Nanobody variants against a bacterial peptidyl-prolyl cis-trans isomerase

The target is a bacterial peptidyl-prolyl cis-trans isomerase: MAAAPTTEKLPSGVIVEHVTQGTGAQPAADDVVKVNYRGTLPNGTEFDSSAKHGGPATFPLNRVIPCWTQGVQKMKVGGKAKLTCPAATAYGERGVGPIPPNTDLTFEVELVGIVK

The starting nanobody, numbered sequentially along its chain, is: QVQLVEYGGGSVQAGGYLRLSCVASGSTSSIHWMGWYRQAPGKERELVASITNDGTIYYADSVKGRFTISRDNAKNTVYLQMNSLKPEDTAVYYCAAGDHIILGDLYWGQGTQVTVSS

A model of the two together, with the target as the first chain:
Amino acid sequence: MAAAPTTEKLPSGVIVEHVTQGTGAQPAADDVVKVNYRGTLPNGTEFDSSAKHGGPATFPLNRVIPCWTQGVQKMKVGGKAKLTCPAATAYGERGVGPIPPNTDLTFEVELVGIVK
Amino acid sequence: QVQLVEYGGGSVQAGGYLRLSCVASGSTSSIHWMGWYRQAPGKERELVASITNDGTIYYADSVKGRFTISRDNAKNTVYLQMNSLKPEDTAVYYCAAGDHIILGDLYWGQGTQVTVSS
């Protein structure tokens, strides 16, 4: 049974909603993580996913958008969480690729593992 | 490494058209989207249009209906057809590309000047 609170709001405004609590290791900011993910715009449009890249992807947590650096550190391996990313913790006023300026993002993230 | 080179800039009269192209070379298998930004004097660089490998397209409101982005995946090339040009479109246009959106790093071209005279 899940016992911990399922939602955390971080000082930056990032919200971590734990859908499934993981039981494995918890990553630190300097770890490389392996994840499945799906990113959506506020209107629900998917802008990216790990499936579009052929399956689970690996990212150094210190090289991703701040929302992920902060939010994924709250997860444990085996867990799934919904991250709500204020624009300031994502791509801010400039935008990137399919993401317009000043756009809050939502990610569904499954932490598959930590790569050593 | 990925290198991006822009082509097609120049000067035109208002109401005219230009077509920009951007050719990517190097480790291009890691590119999952390409796009165009522009920077007018004294302003921040702004996203104009982008296209992902699967064909998802974004346009800034200021260019919708006038600009069209397209790509040729076999040539690692993205195009920006700019119609009904206005003096307000005057800027240096930069090609950009990225891998996974989550990664913060982008590749940038050196830019090409577009000047629209009234």
């Amino acid at each position: 049974m899940a016992a911990a609170p399922t939602t955390e709001k971080l000082p930056s405004g990032v919200i971590v909603e734990h859908v499934t609590q993981g039981t494995g290791a918890q990553p630190a900011a300097d770890d490389v993580v392996k994840v499945n993910y799906r990113g959506t715009l506020p209107n629900g449009t998917e802008f990216d996913s790990s499936a579009k890249h052929g399956g689970p992807a690996t990212f150094p947590l210190n090289r991703v958008i701040p929302c992920w650096t902060q939010g994924v550190q709250k997860m444990k391996v085996g867990g799934k969480a919904k991250l709500t990313c204020p624009a300031a913790t994502a791509y801010g006023e400039r935008g990137v690729g399919p993401i317009p300026p000043n756009t809050d993002l939502t990610f569904e993230v499954e932490l598959v593992g930590i790569v050593k | 490494q990925v290198q991006l080179v822009e082509y097609g800039g120049g000067s035109v009269q208002a109401g005219g058209y230009l077509r920009l192209s951007c050719v990517a070379s190097g480790s291009t298998s890691s590119i999952h989207w390409m796009g165009w930004y522009r920077q007018a004097p004294g302003k921040e660089r702004e996203l104009v249009a982008s296209i992902t490998n699967d064909g998802t397209i974004y346009y800034a409101d200021s260019v919708k209906g006038r600009f069209t982005i397209s790509r040729d995946n076999a040539k690692n090339t993205v195009y920006l057809q700019m119609n009904s040009l206005k003096p307000e479109d005057t800027a240096v246009y930069y090609c950009a590309a990225g891998d996974h959106i989550i990664l913060g790093d982008l590749y940038w071209g050196q830019g090409t000047q577009v000047t629209v005279s009234s």

All structures and outcomes here are model predictions, and none has been checked by experiment.

The first variant is H32Q, in the nanobody's CDR1, where the histidine lies against the target's H53 and hydrogen-bonds to it. The predicted effect is neutral, so the starting design remains the running best. Glutamine only grazes H53, while the nanobody's Y58 picks up the target's P101. The original histidine pairing seems dispensable here.

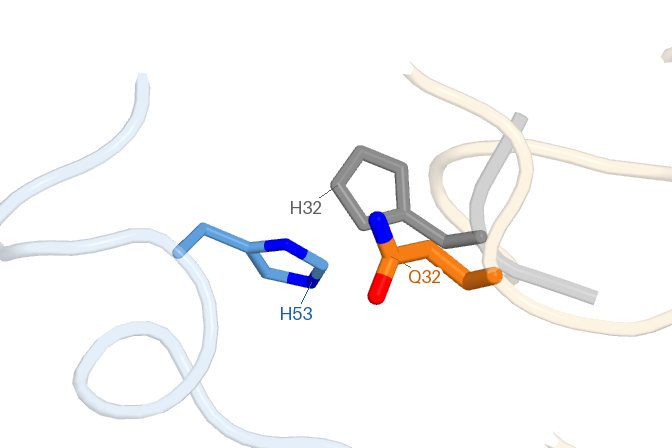
H32Q beside the target's H53, with the old side chain in gray, the new one in orange and target residues in blue. Each close-up shows one of several predicted models, with close polar atoms joined by dashes; the description keeps to bonds found in a majority of the models.

H100K changes a CDR3 histidine that rests on the target's Y37, H53 and F59 and hydrogen-bonds to H53. By the score the two designs are about level, and histidine stays. Lysine gives up Y37 and the hydrogen bond but lies along the target's H53, A57 and F59, so its long aliphatic stem may make up the difference.

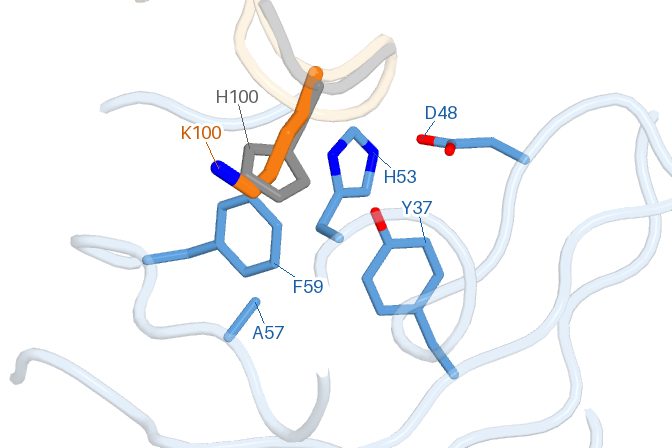
H100K with the target's Y37, D48, H53, A57 and F59.

In CDR2, S50 sits against the target's G97 and hydrogen-bonds to its backbone. Swapping it for glycine, S50G, makes no real predicted difference and is not kept. Glycine hardly reaches G97, but the nanobody's L47 now meets the target's G95, and its Y58 meets P98. These neighbors may compensate for the lost bond.

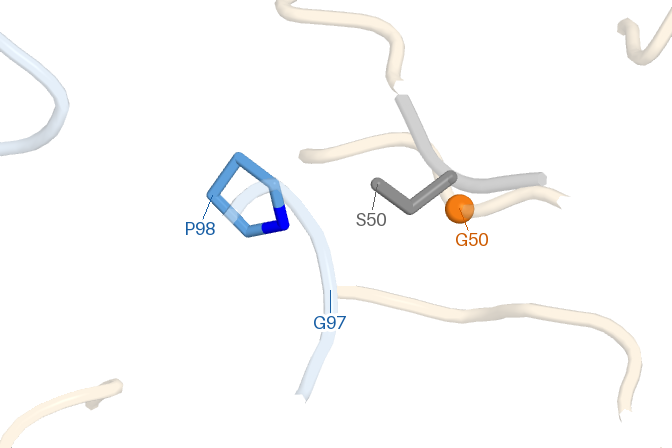
S50G near the target's G97 and P98.

S50N puts a larger polar group in place of that same serine against the target's G97. The predicted effect is negative, and the model cannot place the nanobody with confidence. Since serine and glycine both fit, the likely problem is a lack of room next to the target's backbone.

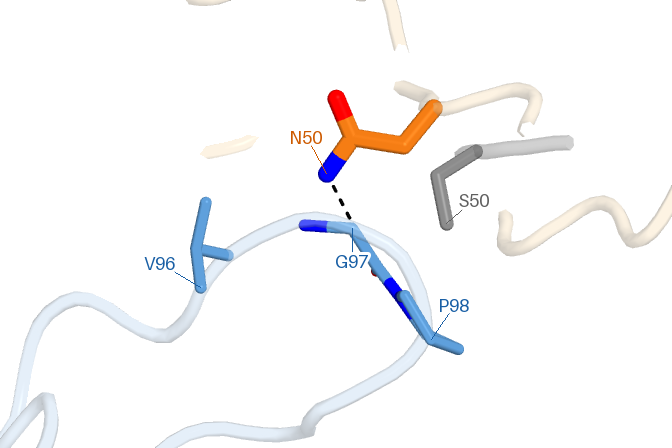
S50N with the target's V96, G97 and P98.

I102N alters a CDR3 residue whose side chain sits among the target's Y37, F59, V64, W68 and F107, and whose backbone hydrogen-bonds to that of I65. This variant is inferior by the score and yields no reliable pose. An amide buried in this largely aromatic pocket would probably shed its water without finding adequate partners.

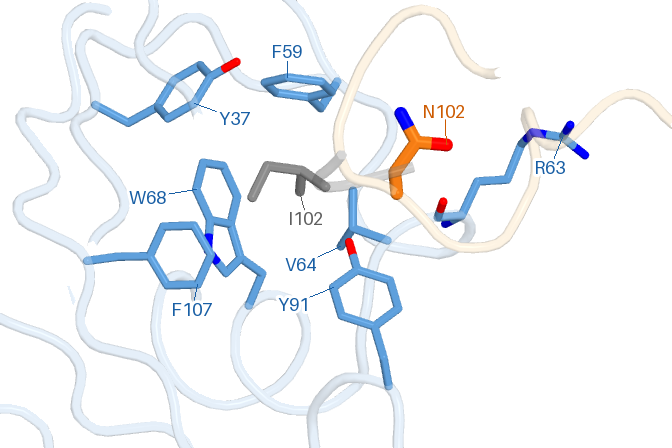
I102N among the target's Y37, F59, R63, V64, W68, Y91 and F107.

I102V shortens the same pocket-filling isoleucine by one carbon. The predicted effect is strongly positive, and this becomes the running best. Valine keeps the backbone bond and touches the target's F59, V64, I65 and W68, though no longer Y37 or F107. Nearby, the nanobody's H100 switches its hydrogen bond from the target's H53 to Y37, and the nanobody's D99 takes up H53. A smaller, still hydrophobic side chain appears to let the whole loop seat better.

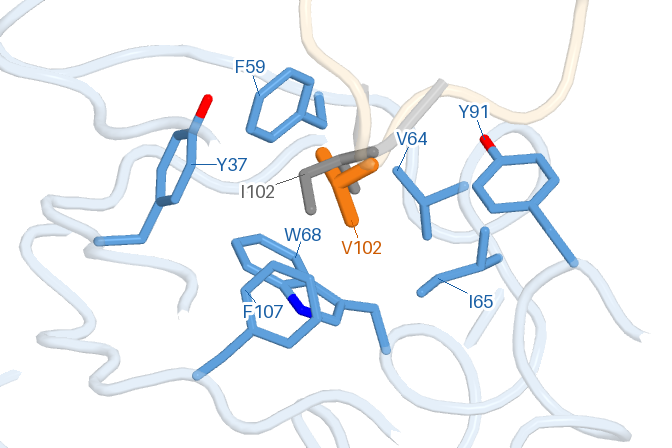
I102V among the target's Y37, F59, V64, I65, W68, Y91 and F107.

With V102 in place, D54V replaces the CDR2 aspartate that forms a salt bridge with the target's K52. The variant is far inferior by the score. Valine still touches K52 but cannot pair with its charge, which probably explains the loss. The nanobody's V102 also shifts, trading its packing on the target's V64 and I65 for F107.

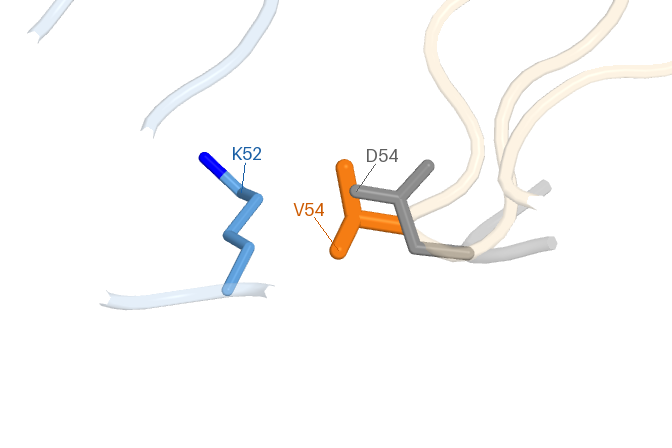
D54V beside the target's K52.

D105Q removes the charge from a CDR3 aspartate that is salt-bridged to the target's R63. The score hardly moves, and the running best stands. Glutamine finds no lasting partner, so this ion pair seems to contribute little. The nanobody's V102 makes the same shift toward the target's F107, which suggests that the shift is not costly in itself.

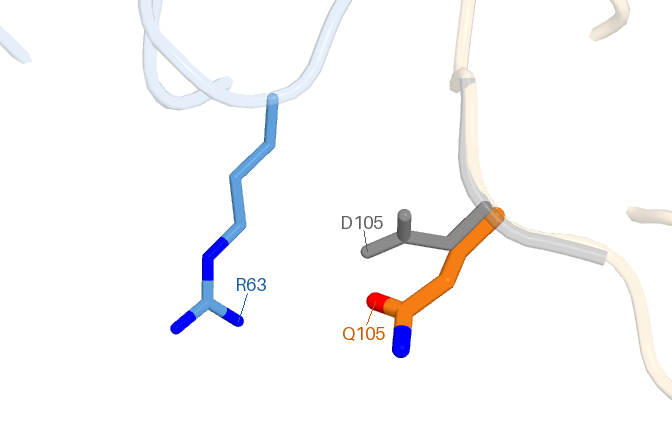
D105Q beside the target's R63.

H100L replaces the histidine that now hydrogen-bonds to the target's Y37 while resting on Y37, H53 and F59. The predicted effect is strongly negative, with no dependable placement of the nanobody. Leucine has neither a flat ring nor a polar atom, so hydrophobicity alone appears insufficient here.

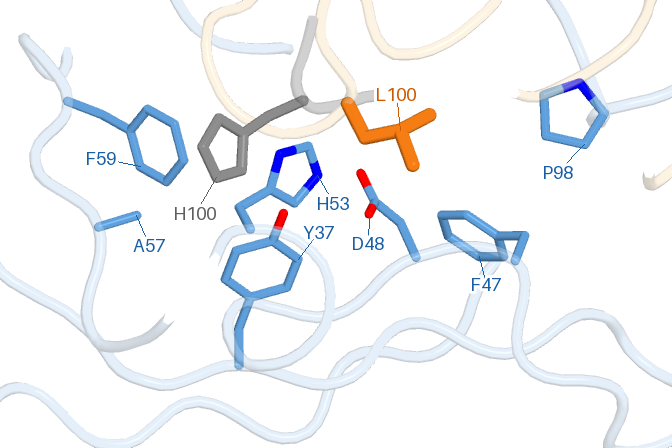
H100L, laid onto the earlier design's pose, with the target's Y37, F47, D48, H53, A57, F59 and P98.

H100K returns, this time alongside V102, with the histidine bonded to the target's Y37. The result is far inferior by the score. Lysine again lies along the target's H53, A57 and F59 and misses Y37, and the nanobody's D99 loses its bond to H53. The swap that was harmless earlier probably now dismantles the hydrogen bonds that arrived with V102, so a position's tolerance can depend on its neighbors.

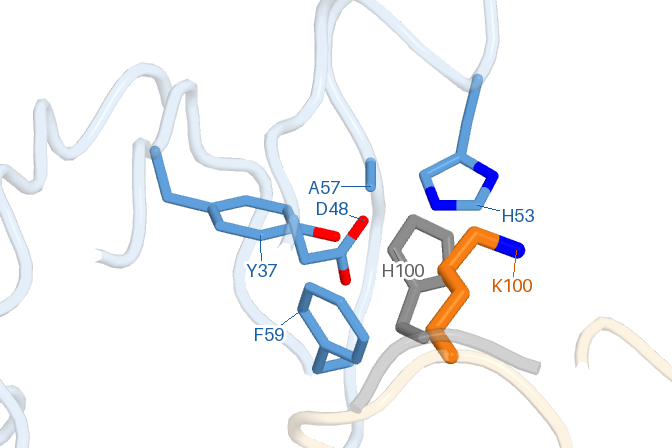
H100K in the V102 background, with the target's Y37, D48, H53, A57 and F59.

Back in CDR1, W33 covers the target's V96 and G97, and W33S cuts it down to serine. A strongly negative predicted effect follows, and the pose becomes uncertain. The broad indole probably provides a platform for this target loop that a small hydroxyl side chain cannot replace.

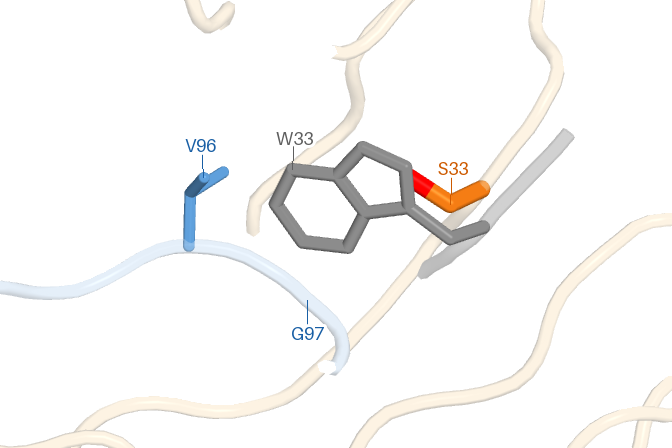
W33S with the target's V96 and G97.

D54T offers a neutral polar residue in place of the aspartate paired with the target's K52. By the score it is much inferior to the running best. Threonine holds no stable contact with the target, and the bond from the nanobody's D99 to the target's H53 also goes. Taken with D54V, this points to the negative charge as what matters.

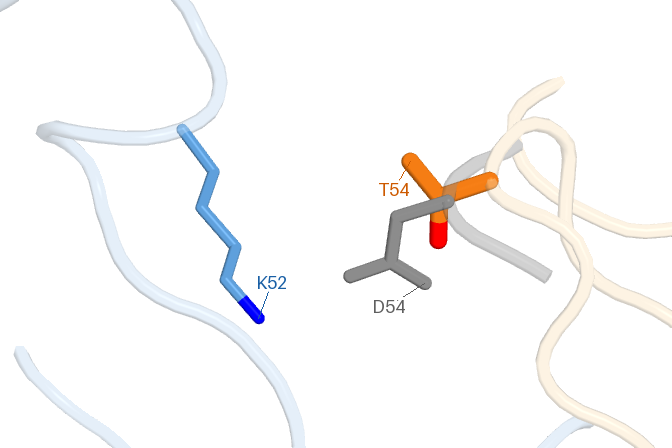
D54T beside the target's K52.

D99Y swaps the CDR3 aspartate that hydrogen-bonds to the target's H53 for an aromatic residue. The predicted effect is heavily negative. Tyrosine only brushes H53, so a compact hydrogen-bond acceptor has apparently been traded for bulk that finds little use.

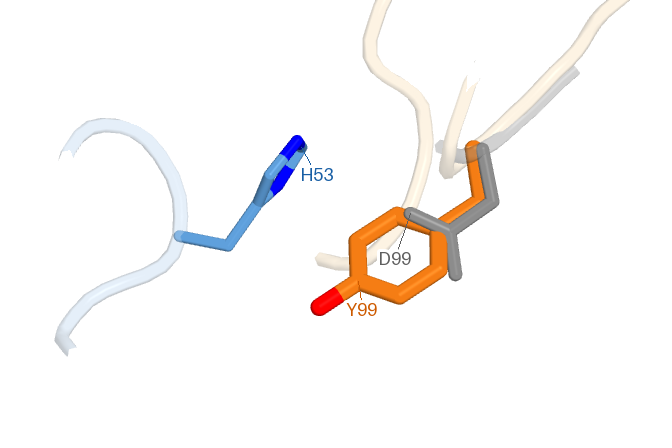
D99Y beside the target's H53.

T56L changes a CDR2 threonine that has no consistent contact with the target. This variant is superior by the score and becomes the running best. Leucine reaches the target's T45 and F47, and the nanobody's H32 gains a bond to the F47 backbone and a contact with D48. Some contacts go, including those of the nanobody's framework Y37 with the target's R94 and G95. The added nonpolar packing, perhaps helped by the H32 contacts, seems to outweigh them.

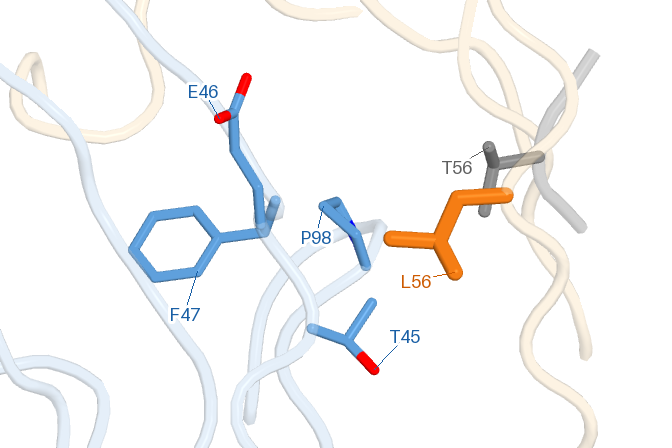
T56L with the target's T45, E46, F47 and P98.

With L56 carried forward, L103I moves the branch point of a CDR3 side chain that rests on the target's F59, at a residue whose backbone bonds to the target's Y91. The predicted effect is negligible, and leucine stays. Isoleucine keeps both interactions, so either shape seems to serve.

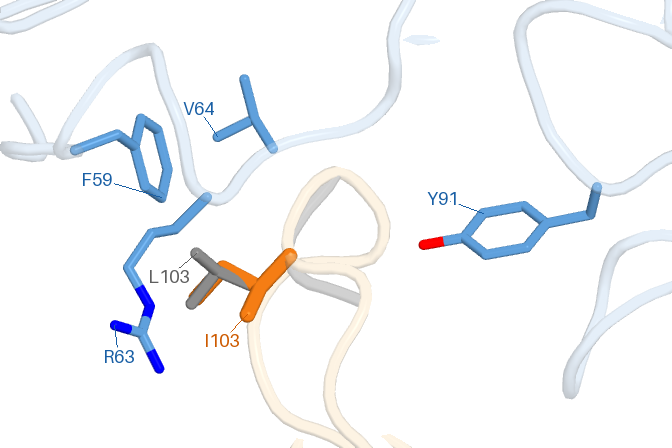
L103I with the target's F59, R63, V64 and Y91.

I101V trims the CDR3 isoleucine that lies against the target's F47, D48, P98 and I99 and makes backbone hydrogen bonds to D48 and Y91. The predicted effect is positive, making this the running best. Valine preserves all of those interactions, so the contacts do not explain the gain. Relief of slight crowding is one possibility.

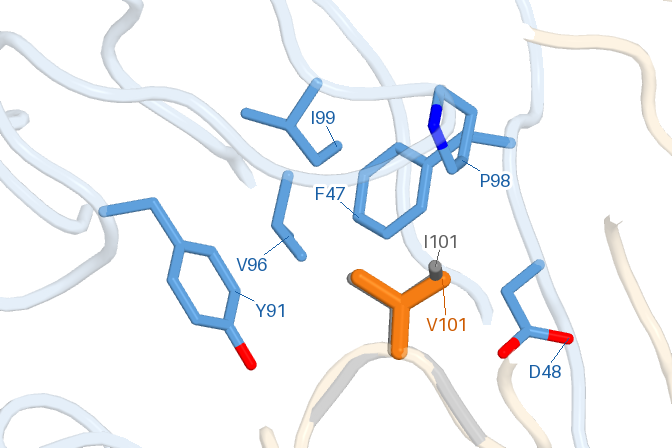
I101V among the target's F47, D48, Y91, V96, P98 and I99.

On that design, H100N puts a small amide in place of the histidine that bonds to the target's Y37 and touches Y37, H53 and F59. It is far inferior by the score. Asparagine retains only F59. Polarity alone does not seem enough either, and with V102 present the site apparently needs the imidazole's combination of ring surface and hydrogen bonding.

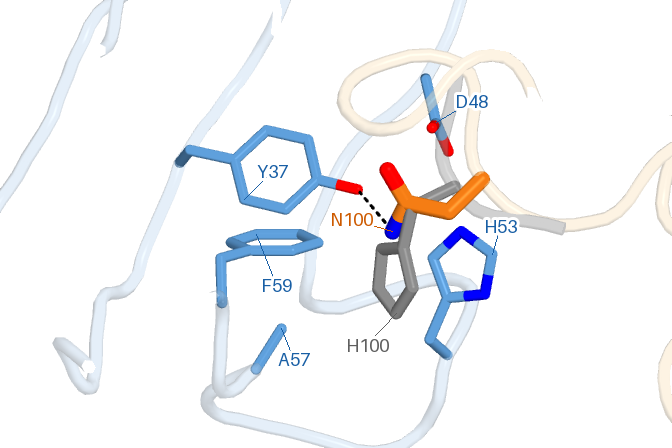
H100N with the target's Y37, D48, H53, A57 and F59.

L56K brings a positive charge to the position where leucine rests on the target's T45 and F47. The predicted effect is sharply negative. Lysine hydrogen-bonds to the backbone of the target's E46, but it abandons leucine's packing and comes close to the target's K52. Lost nonpolar contact and repulsion between the lysines probably both contribute.

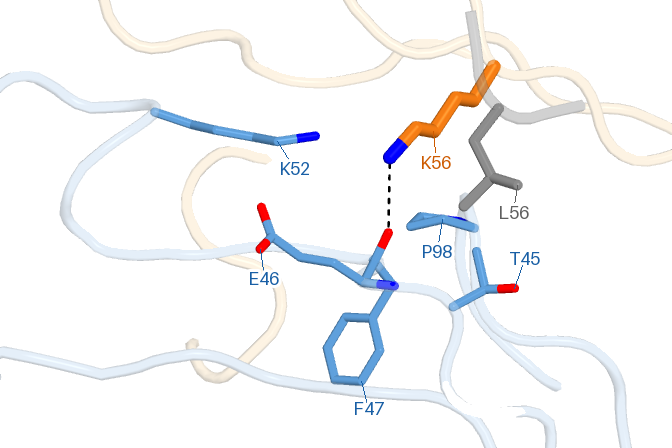
L56K with the target's T45, E46, F47, K52 and P98.

The best design overall carries T56L, I101V and I102V. It is far superior to the start by the score, and its interface is predicted with confidence. Its sequence is: QVQLVEYGGGSVQAGGYLRLSCVASGSTSSIHWMGWYRQAPGKERELVASITNDGLIYYADSVKGRFTISRDNAKNTVYLQMNSLKPEDTAVYYCAAGDHVVLGDLYWGQGTQVTVSS

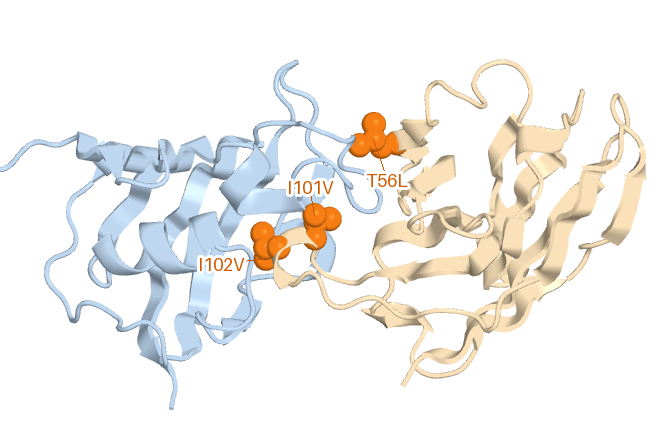
The whole final complex, with the target in pale blue, the nanobody in pale orange and the side chains that differ from the start as orange spheres.

The predictions favor a binder whose CDR3 presents compact hydrophobic side chains while its backbone bonds to the target's D48, I65 and Y91. Valine is preferred to isoleucine at nanobody position 101 and especially at 102, in the pocket lined by the target's F59, W68 and F107. Position 103 accepts leucine or isoleucine. With V102 present, the model favors histidine at 100 for the target's Y37 and aspartate at 99 for the target's H53.

Outside CDR3, the predictions favor tryptophan at nanobody position 33 over the target's V96–P98 loop, serine or glycine at 50, aspartate at 54 facing the target's K52, and leucine at 56 on the target's T45 and F47. Positions 32 and 105 tolerated glutamine where it was tried. The changes they argue against are a polar side chain in the pocket at 102, extra bulk at 50 or 99, shrinking W33, replacing H100 once V102 is present, neutralizing D54, and placing a positive charge near the target's K52.